# Substitutions in a minibinder against RutC family protein UK114

The target was RutC family protein UK114 from Neoptera: MTAHWQTTVHFRSGDHQHRQHALRRQQPGLEEQTAARTSTDMSKIIKKIIKTPLAAAPVAPYNQAVVAGNTVYCSGMLGVNKDTMQLVPGGTVAQAREAFINLRHVLEASGSSFEKVVKMTVLLQNLDDFKDVNEVYKEFFKQPYPARTAYQVARLPMNAAIEMEAVALVGEVQIVE

The starting design was a 77-residue minibinder: MSTEEQLQAAIDKYNAVAAALERAQAELRDLRAKMRREGPTSDDRTDDSFIAMQIKAVRPSVQALKRRIIRLQALLA

A model of the two together, with the target as the first chain:
Amino acid sequence: MTAHWQTTVHFRSGDHQHRQHALRRQQPGLEEQTAARTSTDMSKIIKKIIKTPLAAAPVAPYNQAVVAGNTVYCSGMLGVNKDTMQLVPGGTVAQAREAFINLRHVLEASGSSFEKVVKMTVLLQNLDDFKDVNEVYKEFFKQPYPARTAYQVARLPMNAAIEMEAVALVGEVQIVE
Amino acid sequence: MSTEEQLQAAIDKYNAVAAALERAQAELRDLRAKMRREGPTSDDRTDDSFIAMQIKAVRPSVQALKRRIIRLQALLA
Repeated sequence: MTAHWQTTVHFRSGDHQHRQHALRRQQPGLEEQTAARTSTDMSKIIKKIIKTPLAAAPVAPYNQAVVAGNTVYCSGMLGVNKDTMQLVPGGTVAQAREAFINLRHVLEASGSSFEKVVKMTVLLQNLDDFKDVNEVYKEFFKQPYPARTAYQVARLPMNAAIEMEAVALVGEVQIVE
Repeated sequence: MSTEEQLQAAIDKYNAVAAALERAQAELRDLRAKMRREGPTSDDRTDDSFIAMQIKAVRPSVQALKRRIIRLQALLA
């Protein structure tokens, strides 16, 4: 079983009758005696699929993000308008801003935010754009900044100028220095 | 939003999305003509796949927006 359907974007409750592996949830007495253990039941690992219409839809075999435990793994975001599914005009800076807007929506749908991002990867068609991209980046990120890797690539999907991905935390985050 | 504001927003979005669909369709035709003339490269096959998926993603939206515009116009009649 690859997917557990109960995502935050596509919510279907109640239809769990067809699971052949439901033995554990059919032991009420044990659950009553071990309520804390039941709340921490490790028999299944949750993989939550994130889909939001507020960001550009996938055009290949991927989801916008996947949550595992307290961590969200975002797919690479391009400067694609969610309605036209085309790269926005205006070159690297405009594409960067649109990619950050897509990323914002995906993070929010995941129960996260820019302040909860721990790692950014930024892929550029032309590393000469680095300083301009950093100025856009600071529109969305404030100190303390996430860890970051940035580098030039041979070619991006759709001949895009920039692609970015994030790894972020879900839930309440305490920052320590 | 008023019904008139909803109608104008739907028209603006329809025009943008329909234009995007037309551009993608033209791009795919040009790419496929190039591939027929010169034989496809691996980059050409990748581009074809992405453009085709963009078209597939956008086309239903055009029809839905057209229906929404007709519905909103009827409400204002």

The site lay on target loops. Binder helix 1 ran along the largely polar stretch from Lys82 to Gln86, while helix 2 covered the target's hydrophobic Val59, Met85 and Pro157 and offered aspartates to its Arg155. All structures and binding outcomes here were estimated by computation, and none was measured.

## p.Asp47Lys

Binder Asp47, on helix 2, formed a salt bridge with target Arg155. Grafting p.Asp47Lys onto the starting design loosened its predicted grip, and the substitution was dropped. The variant could not be placed reliably on the target, probably because an attractive charge pair had become a repulsive one.

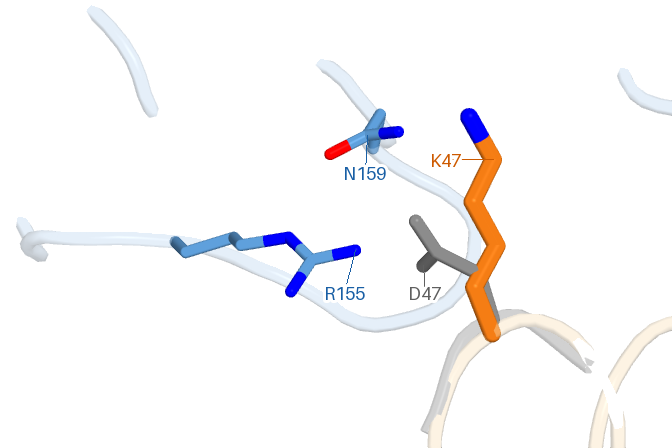
p.Asp47Lys laid onto the earlier pose near target Arg155 and Asn159, with the old side chain gray, the new one orange and target residues blue. Only one of the repeated predictions is pictured each time, with dashes for its possible hydrogen bonds; the description keeps to bonds found in a majority of the models.

## p.Phe50Leu

Binder Phe50, a turn further along, rested against target Pro157. When p.Phe50Leu was modeled, the complex was destabilized, so the starting design remained the current lead. No dependable pose emerged. Leucine may have given up the ring's broad contact with proline without having the shape to compensate nearby.

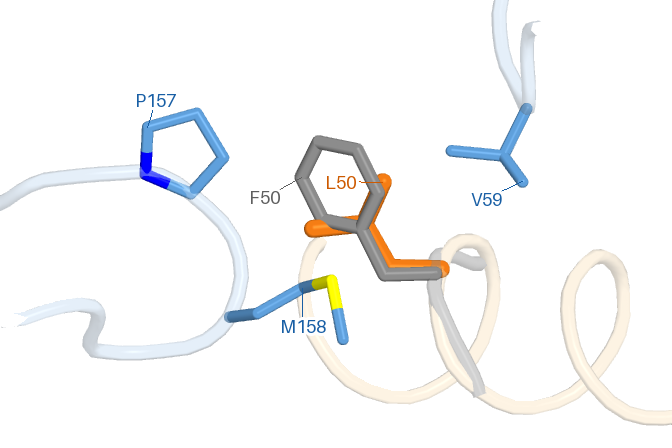
p.Phe50Leu laid onto the earlier pose, with target Val59, Pro157 and Met158.

## p.Phe50Ile + p.Ser61Lys

This variant again replaced the binder's ring on target Pro157, along with binder Ser61, which had no consistent partner. The pair seemed highly favorable to predicted binding, and the variant became the current lead.

In a shifted pose, Ile50 touched target Val59, Pro157 and Met158, and Lys61 lay against target Asp83 in a salt bridge. Binder Ala20 lost contact with target Gln86, and binder Arg23 lost its hydrogen bond to it. A closer hydrophobic fit and a new charge pair plausibly outweighed those losses, though neither substitution was tested alone.

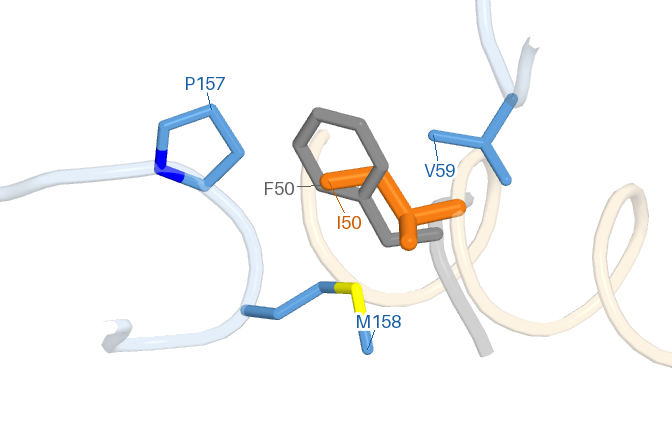
p.Phe50Ile among target Val59, Pro157 and Met158.

## p.Lys61His

Histidine replaced the binder's new Lys61, the salt-bridge partner of target Asp83. Per the model, binding moved sharply downward relative to the current lead, and lysine stayed. There was no trustworthy pose to inspect, but histidine is shorter and mostly uncharged, so it probably could not engage the carboxylate as lysine had.

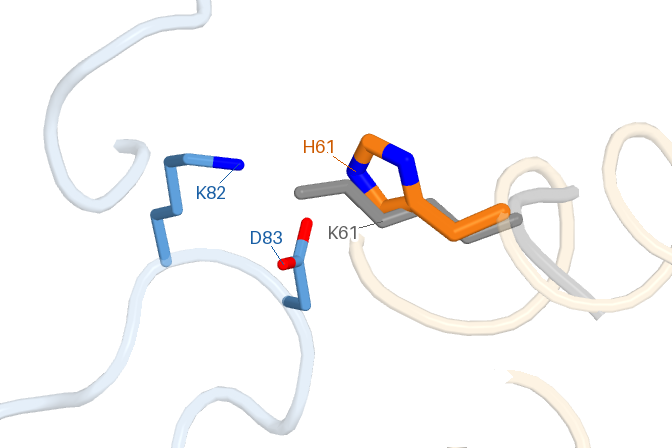
p.Lys61His laid onto the earlier pose, beside target Lys82 and Asp83.

## p.Ala24His

Binder Ala24, on helix 1, only grazed target Gln86. Adding p.Ala24His to the current lead improved its predicted grip, and the substitution was kept. His24 made a hydrogen bond to the backbone of target Thr84. The longer, polar side chain apparently reached a loop edge that a methyl group could not use.

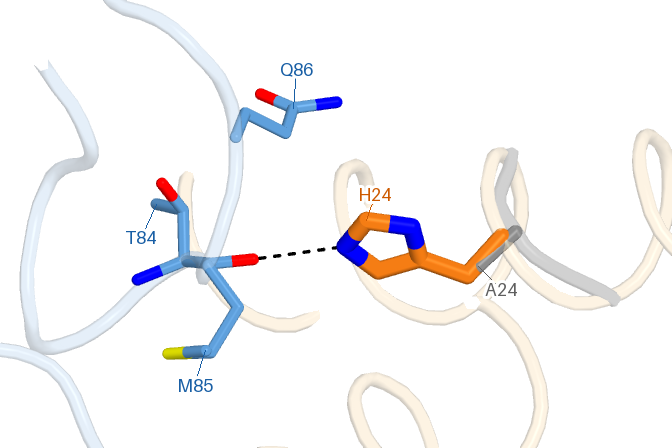
p.Ala24His with target Thr84, Met85 and Gln86.

## p.Ala57Ile

Binder Ala57, on helix 2, sat against target Met85. When p.Ala57Ile was modeled, the complex was stabilized, and this variant became the current lead. Ile57 kept the Met85 contact and also reached the target's own Ala57, which suggested that it filled spare hydrophobic space between two loops.

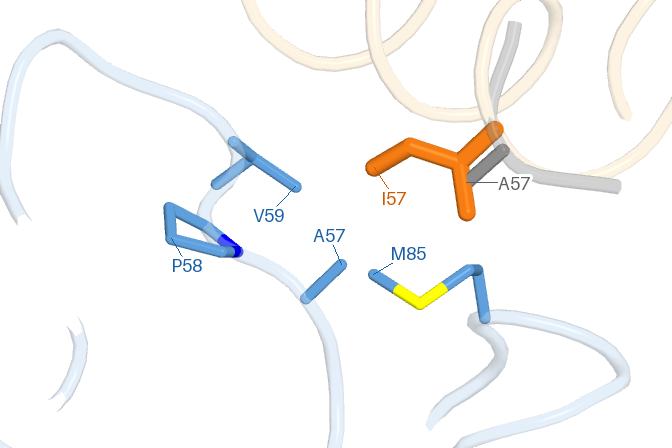
Binder p.Ala57Ile with target Ala57, Pro58, Val59 and Met85.

## p.Ala16Tyr + p.Ile50Val

Binder Ala16 just brushed target Thr84, whereas binder Ile50 nestled against target Val59, Pro157 and Met158. Placed in the current lead, these substitutions appeared unfavorable to computed binding, and neither was kept.

Tyr16 leaned on Thr84, but Val50 retained only Val59. The pose moved, breaking the salt bridge from binder Asp47 to target Arg155, and binder Lys61 hydrogen-bonded to the backbone of target Lys82, close to that residue's positive charge. Thinner packing at position 50 was a plausible cause, although the tyrosine could have contributed.

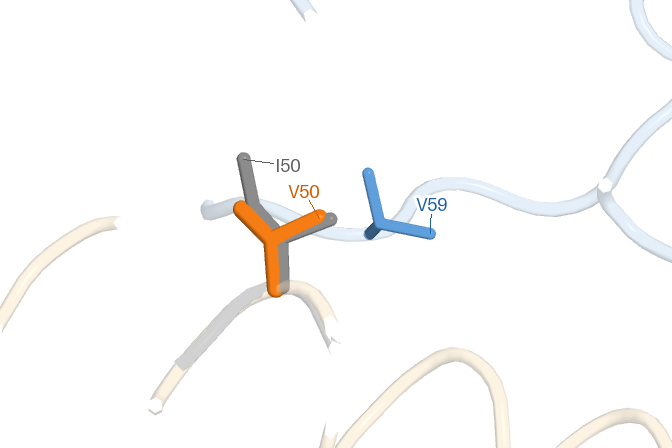
p.Ile50Val beside target Val59, with the old binder laid onto the new pose.

## p.Asp43Asn

Binder Asp43 lay against target Arg155 and formed a salt bridge with it. Modeled binding after p.Asp43Asn moved neither clearly up nor down, and the current lead stood. Asn43 still touched the arginine in a shifted pose, without the salt bridge. Binder Asp47 kept its own bridge, which may have made a second negative charge dispensable.

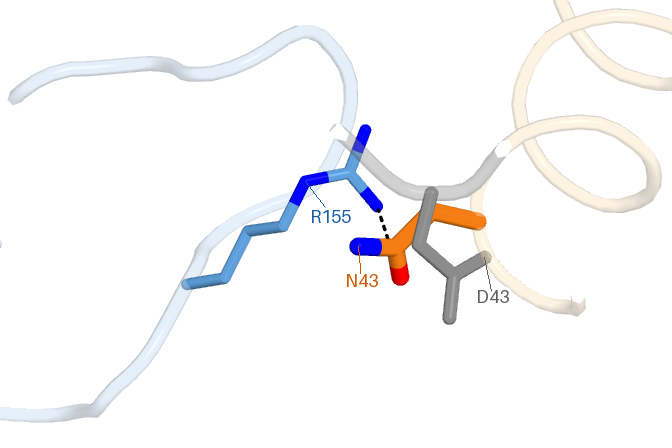
p.Asp43Asn against target Arg155.

## p.Val17Arg

Binder Val17, on helix 1, was in contact with target Asp83. Grafting p.Val17Arg onto the current lead greatly loosened its predicted grip, so valine was retained. The model found no convincing placement. Despite the nearby carboxylate, arginine was perhaps too large for this spot, or unwelcome among the positive charges of binder Lys13 and Lys61 and target Lys82.

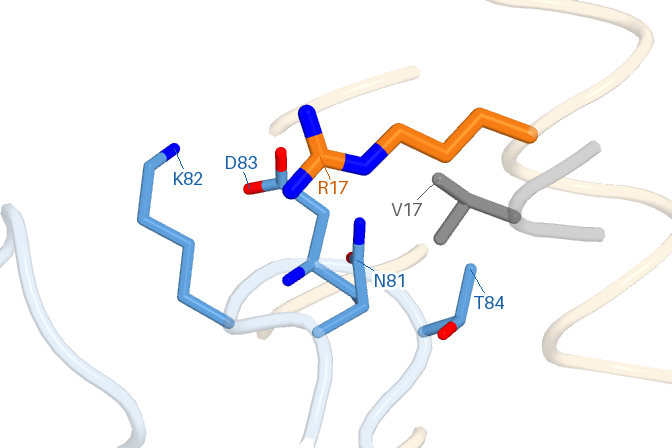
p.Val17Arg laid onto the earlier pose, with target Asn81, Lys82, Asp83 and Thr84.

## p.Ala20Asn + p.Ile57Val

In the current lead, binder Ala20 touched target Thr84 and Gln86, and binder Ile57 touched target Ala57 and Met85. When both substitutions were modeled, the complex was strongly destabilized, and they were discarded.

Both new residues kept those partners, and Asn20 added a hydrogen bond to Gln86. As the pose shifted, binder His24 met Gln86 while binder Val17 left target Asp83. These contacts did not explain so large a loss, nor show which substitution caused it.

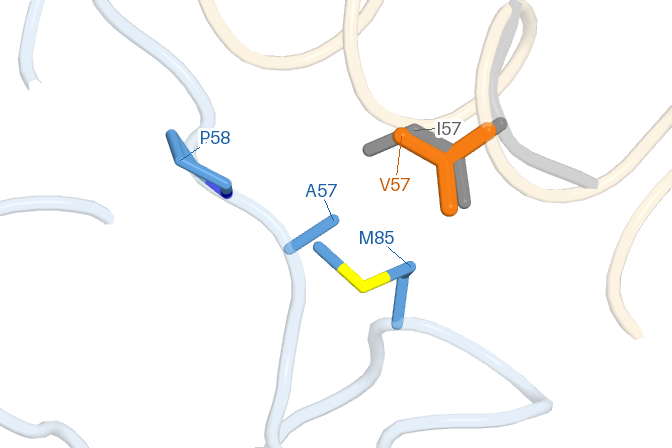
Binder p.Ile57Val near target Ala57, Pro58 and Met85, with the old binder laid onto the new pose.

## p.Ala16Ser

Binder Ala16 made only glancing contact with target Thr84. Serine there seemed inconsequential for predicted binding and was not carried forward. Ser16 was just as marginal, as might be expected at the rim of an interface. The pose changed and brought binder Lys66 and Ile70 against target Phe11, with no evident benefit.

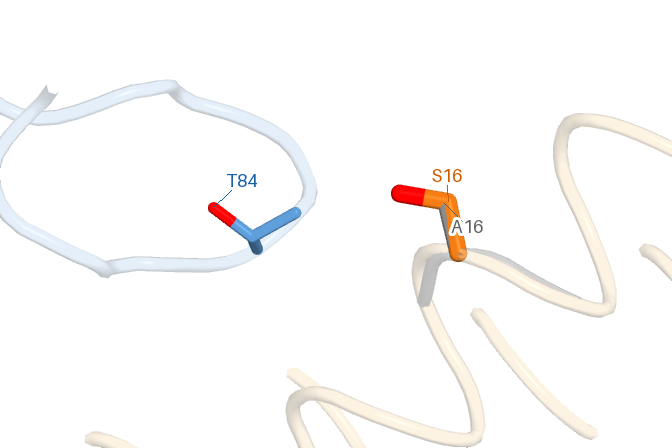
p.Ala16Ser near target Thr84, with the old binder laid onto the new pose.

## p.Gln54Arg

Binder Gln54, on helix 2, lay against target Met85 and hydrogen-bonded to its backbone. Per the model, binding after p.Gln54Arg moved downward, and glutamine stayed.

Arg54 still touched Met85 but lost the hydrogen bond. In the altered pose, both salt bridges to target Arg155 broke, and binder Lys61 bonded to the backbone of target Lys82, near its like charge. Glutamine's backbone bond may therefore have helped hold the helix in register.

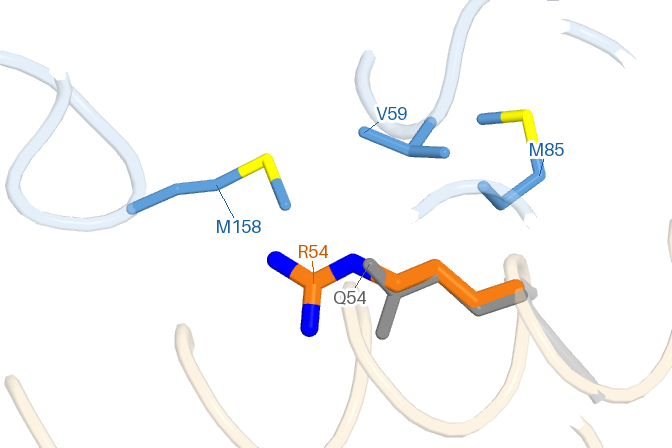
p.Gln54Arg near target Val59, Met85 and Met158, with the old binder laid onto the new pose.

## p.Ala16Thr + p.Lys66Glu

Binder Ala16 skimmed target Thr84, and binder Lys66 had no lasting target contact in the current lead. Grafting on both substitutions left the predicted grip essentially unchanged, and neither was adopted. Thr16 still hardly reached Thr84, while Glu66 met target Phe11 in a shifted pose. Both positions were probably peripheral, though opposing effects could have canceled.

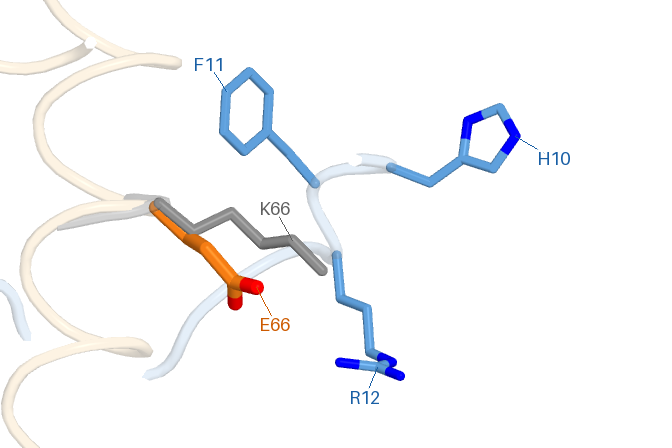
p.Lys66Glu near target His10, Phe11 and Arg12, with the old binder laid onto the new pose.

## p.Lys13Met

Binder Lys13 rested on target Asp83 in a salt bridge, but also lay near the positive target Lys82. When p.Lys13Met was modeled, the complex was largely unaffected, and the current lead kept its lysine. Met13 preserved the packing against Asp83. Removing the charge took away an attraction and a repulsion together, which may have roughly balanced.

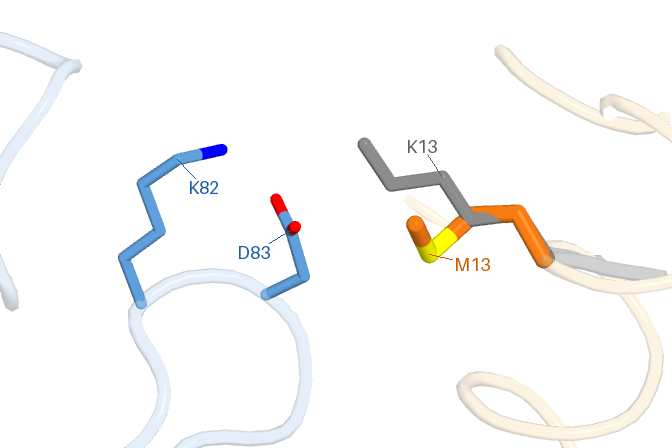
p.Lys13Met beside target Lys82 and Asp83.

## p.Ala16Gly + p.Val58Met

Binder Ala16 lay at the fringe of target Thr84, and binder Val58 pressed against target Thr84 and Met85. Together the substitutions seemed unfavorable to predicted binding and were set aside.

Gly16 and Met58 kept the same neighbors, but the pose moved, and binder Lys61 traded its packing and salt bridge with target Asp83 for a hydrogen bond to the backbone of target Lys82. The longer methionine may have displaced helix 2, or glycine may have weakened helix 1; this variant could not separate the two.

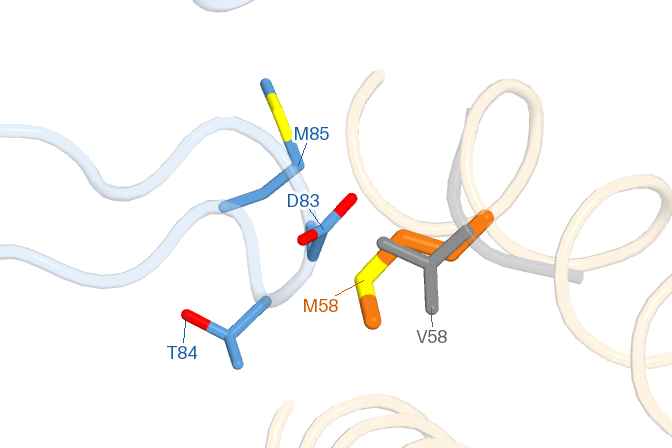
p.Val58Met near target Asp83, Thr84 and Met85, with the old binder laid onto the new pose.

## p.Lys13Asn + p.Lys61Trp

Binder Lys13 and Lys61 each touched target Asp83 and formed a salt bridge with it. With both replaced, computed binding fell steeply, and the current lead was retained. No reliable pose was obtained. Asp83 had lost both positive partners, and the earlier single substitutions pointed to Lys61 as the costlier loss, though Asn13 or tryptophan's bulk could also have mattered.

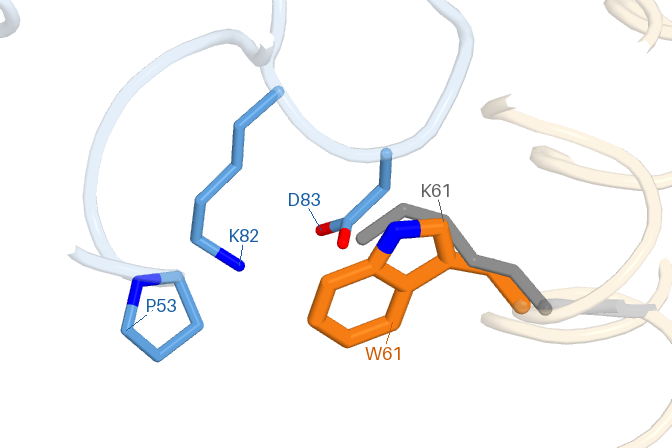
p.Lys61Trp laid onto the earlier pose, with target Pro53, Lys82 and Asp83.

## The final design and what the target wants

The best design carried p.Ala24His + p.Phe50Ile + p.Ala57Ile + p.Ser61Lys. Its interface was modeled with confidence, and it was predicted to bind far better than the start.

Its sequence was: MSTEEQLQAAIDKYNAVAAALERHQAELRDLRAKMRREGPTSDDRTDDSIIAMQIKIVRPKVQALKRRIIRLQALLA

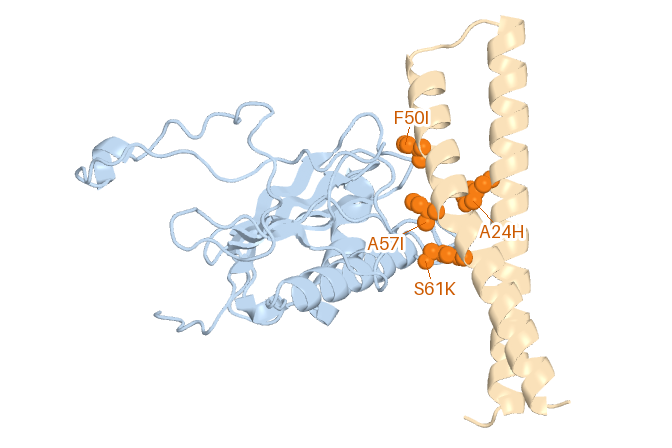
The final complex, with the target pale blue, the binder pale orange and side chains that differ from the start as orange spheres.

The predictions favored a branched hydrophobic face on binder helix 2, with Ile50 against target Val59, Pro157 and Met158, Ile57 spanning target Ala57 and Met85, and the compact Val58 alongside. Around it they favored complementary charges, Lys61 for target Asp83 and Asp47 for target Arg155, and side chains that hydrogen-bond to the target's backbone, Gln54 at Met85 and His24 at Thr84.

Binder positions 13 and 43 each tolerated a neutral residue of similar size, and position 16 accepted small polar ones, so not every salt bridge or neighbor carried the interface. The predictions disfavored a positive residue at binder position 17, 47 or 54, leucine at 50 and an aromatic ring in place of Lys61. Less certainly, because these came paired with other substitutions, they argued against trimming either isoleucine to valine or enlarging Ala20 or Val58.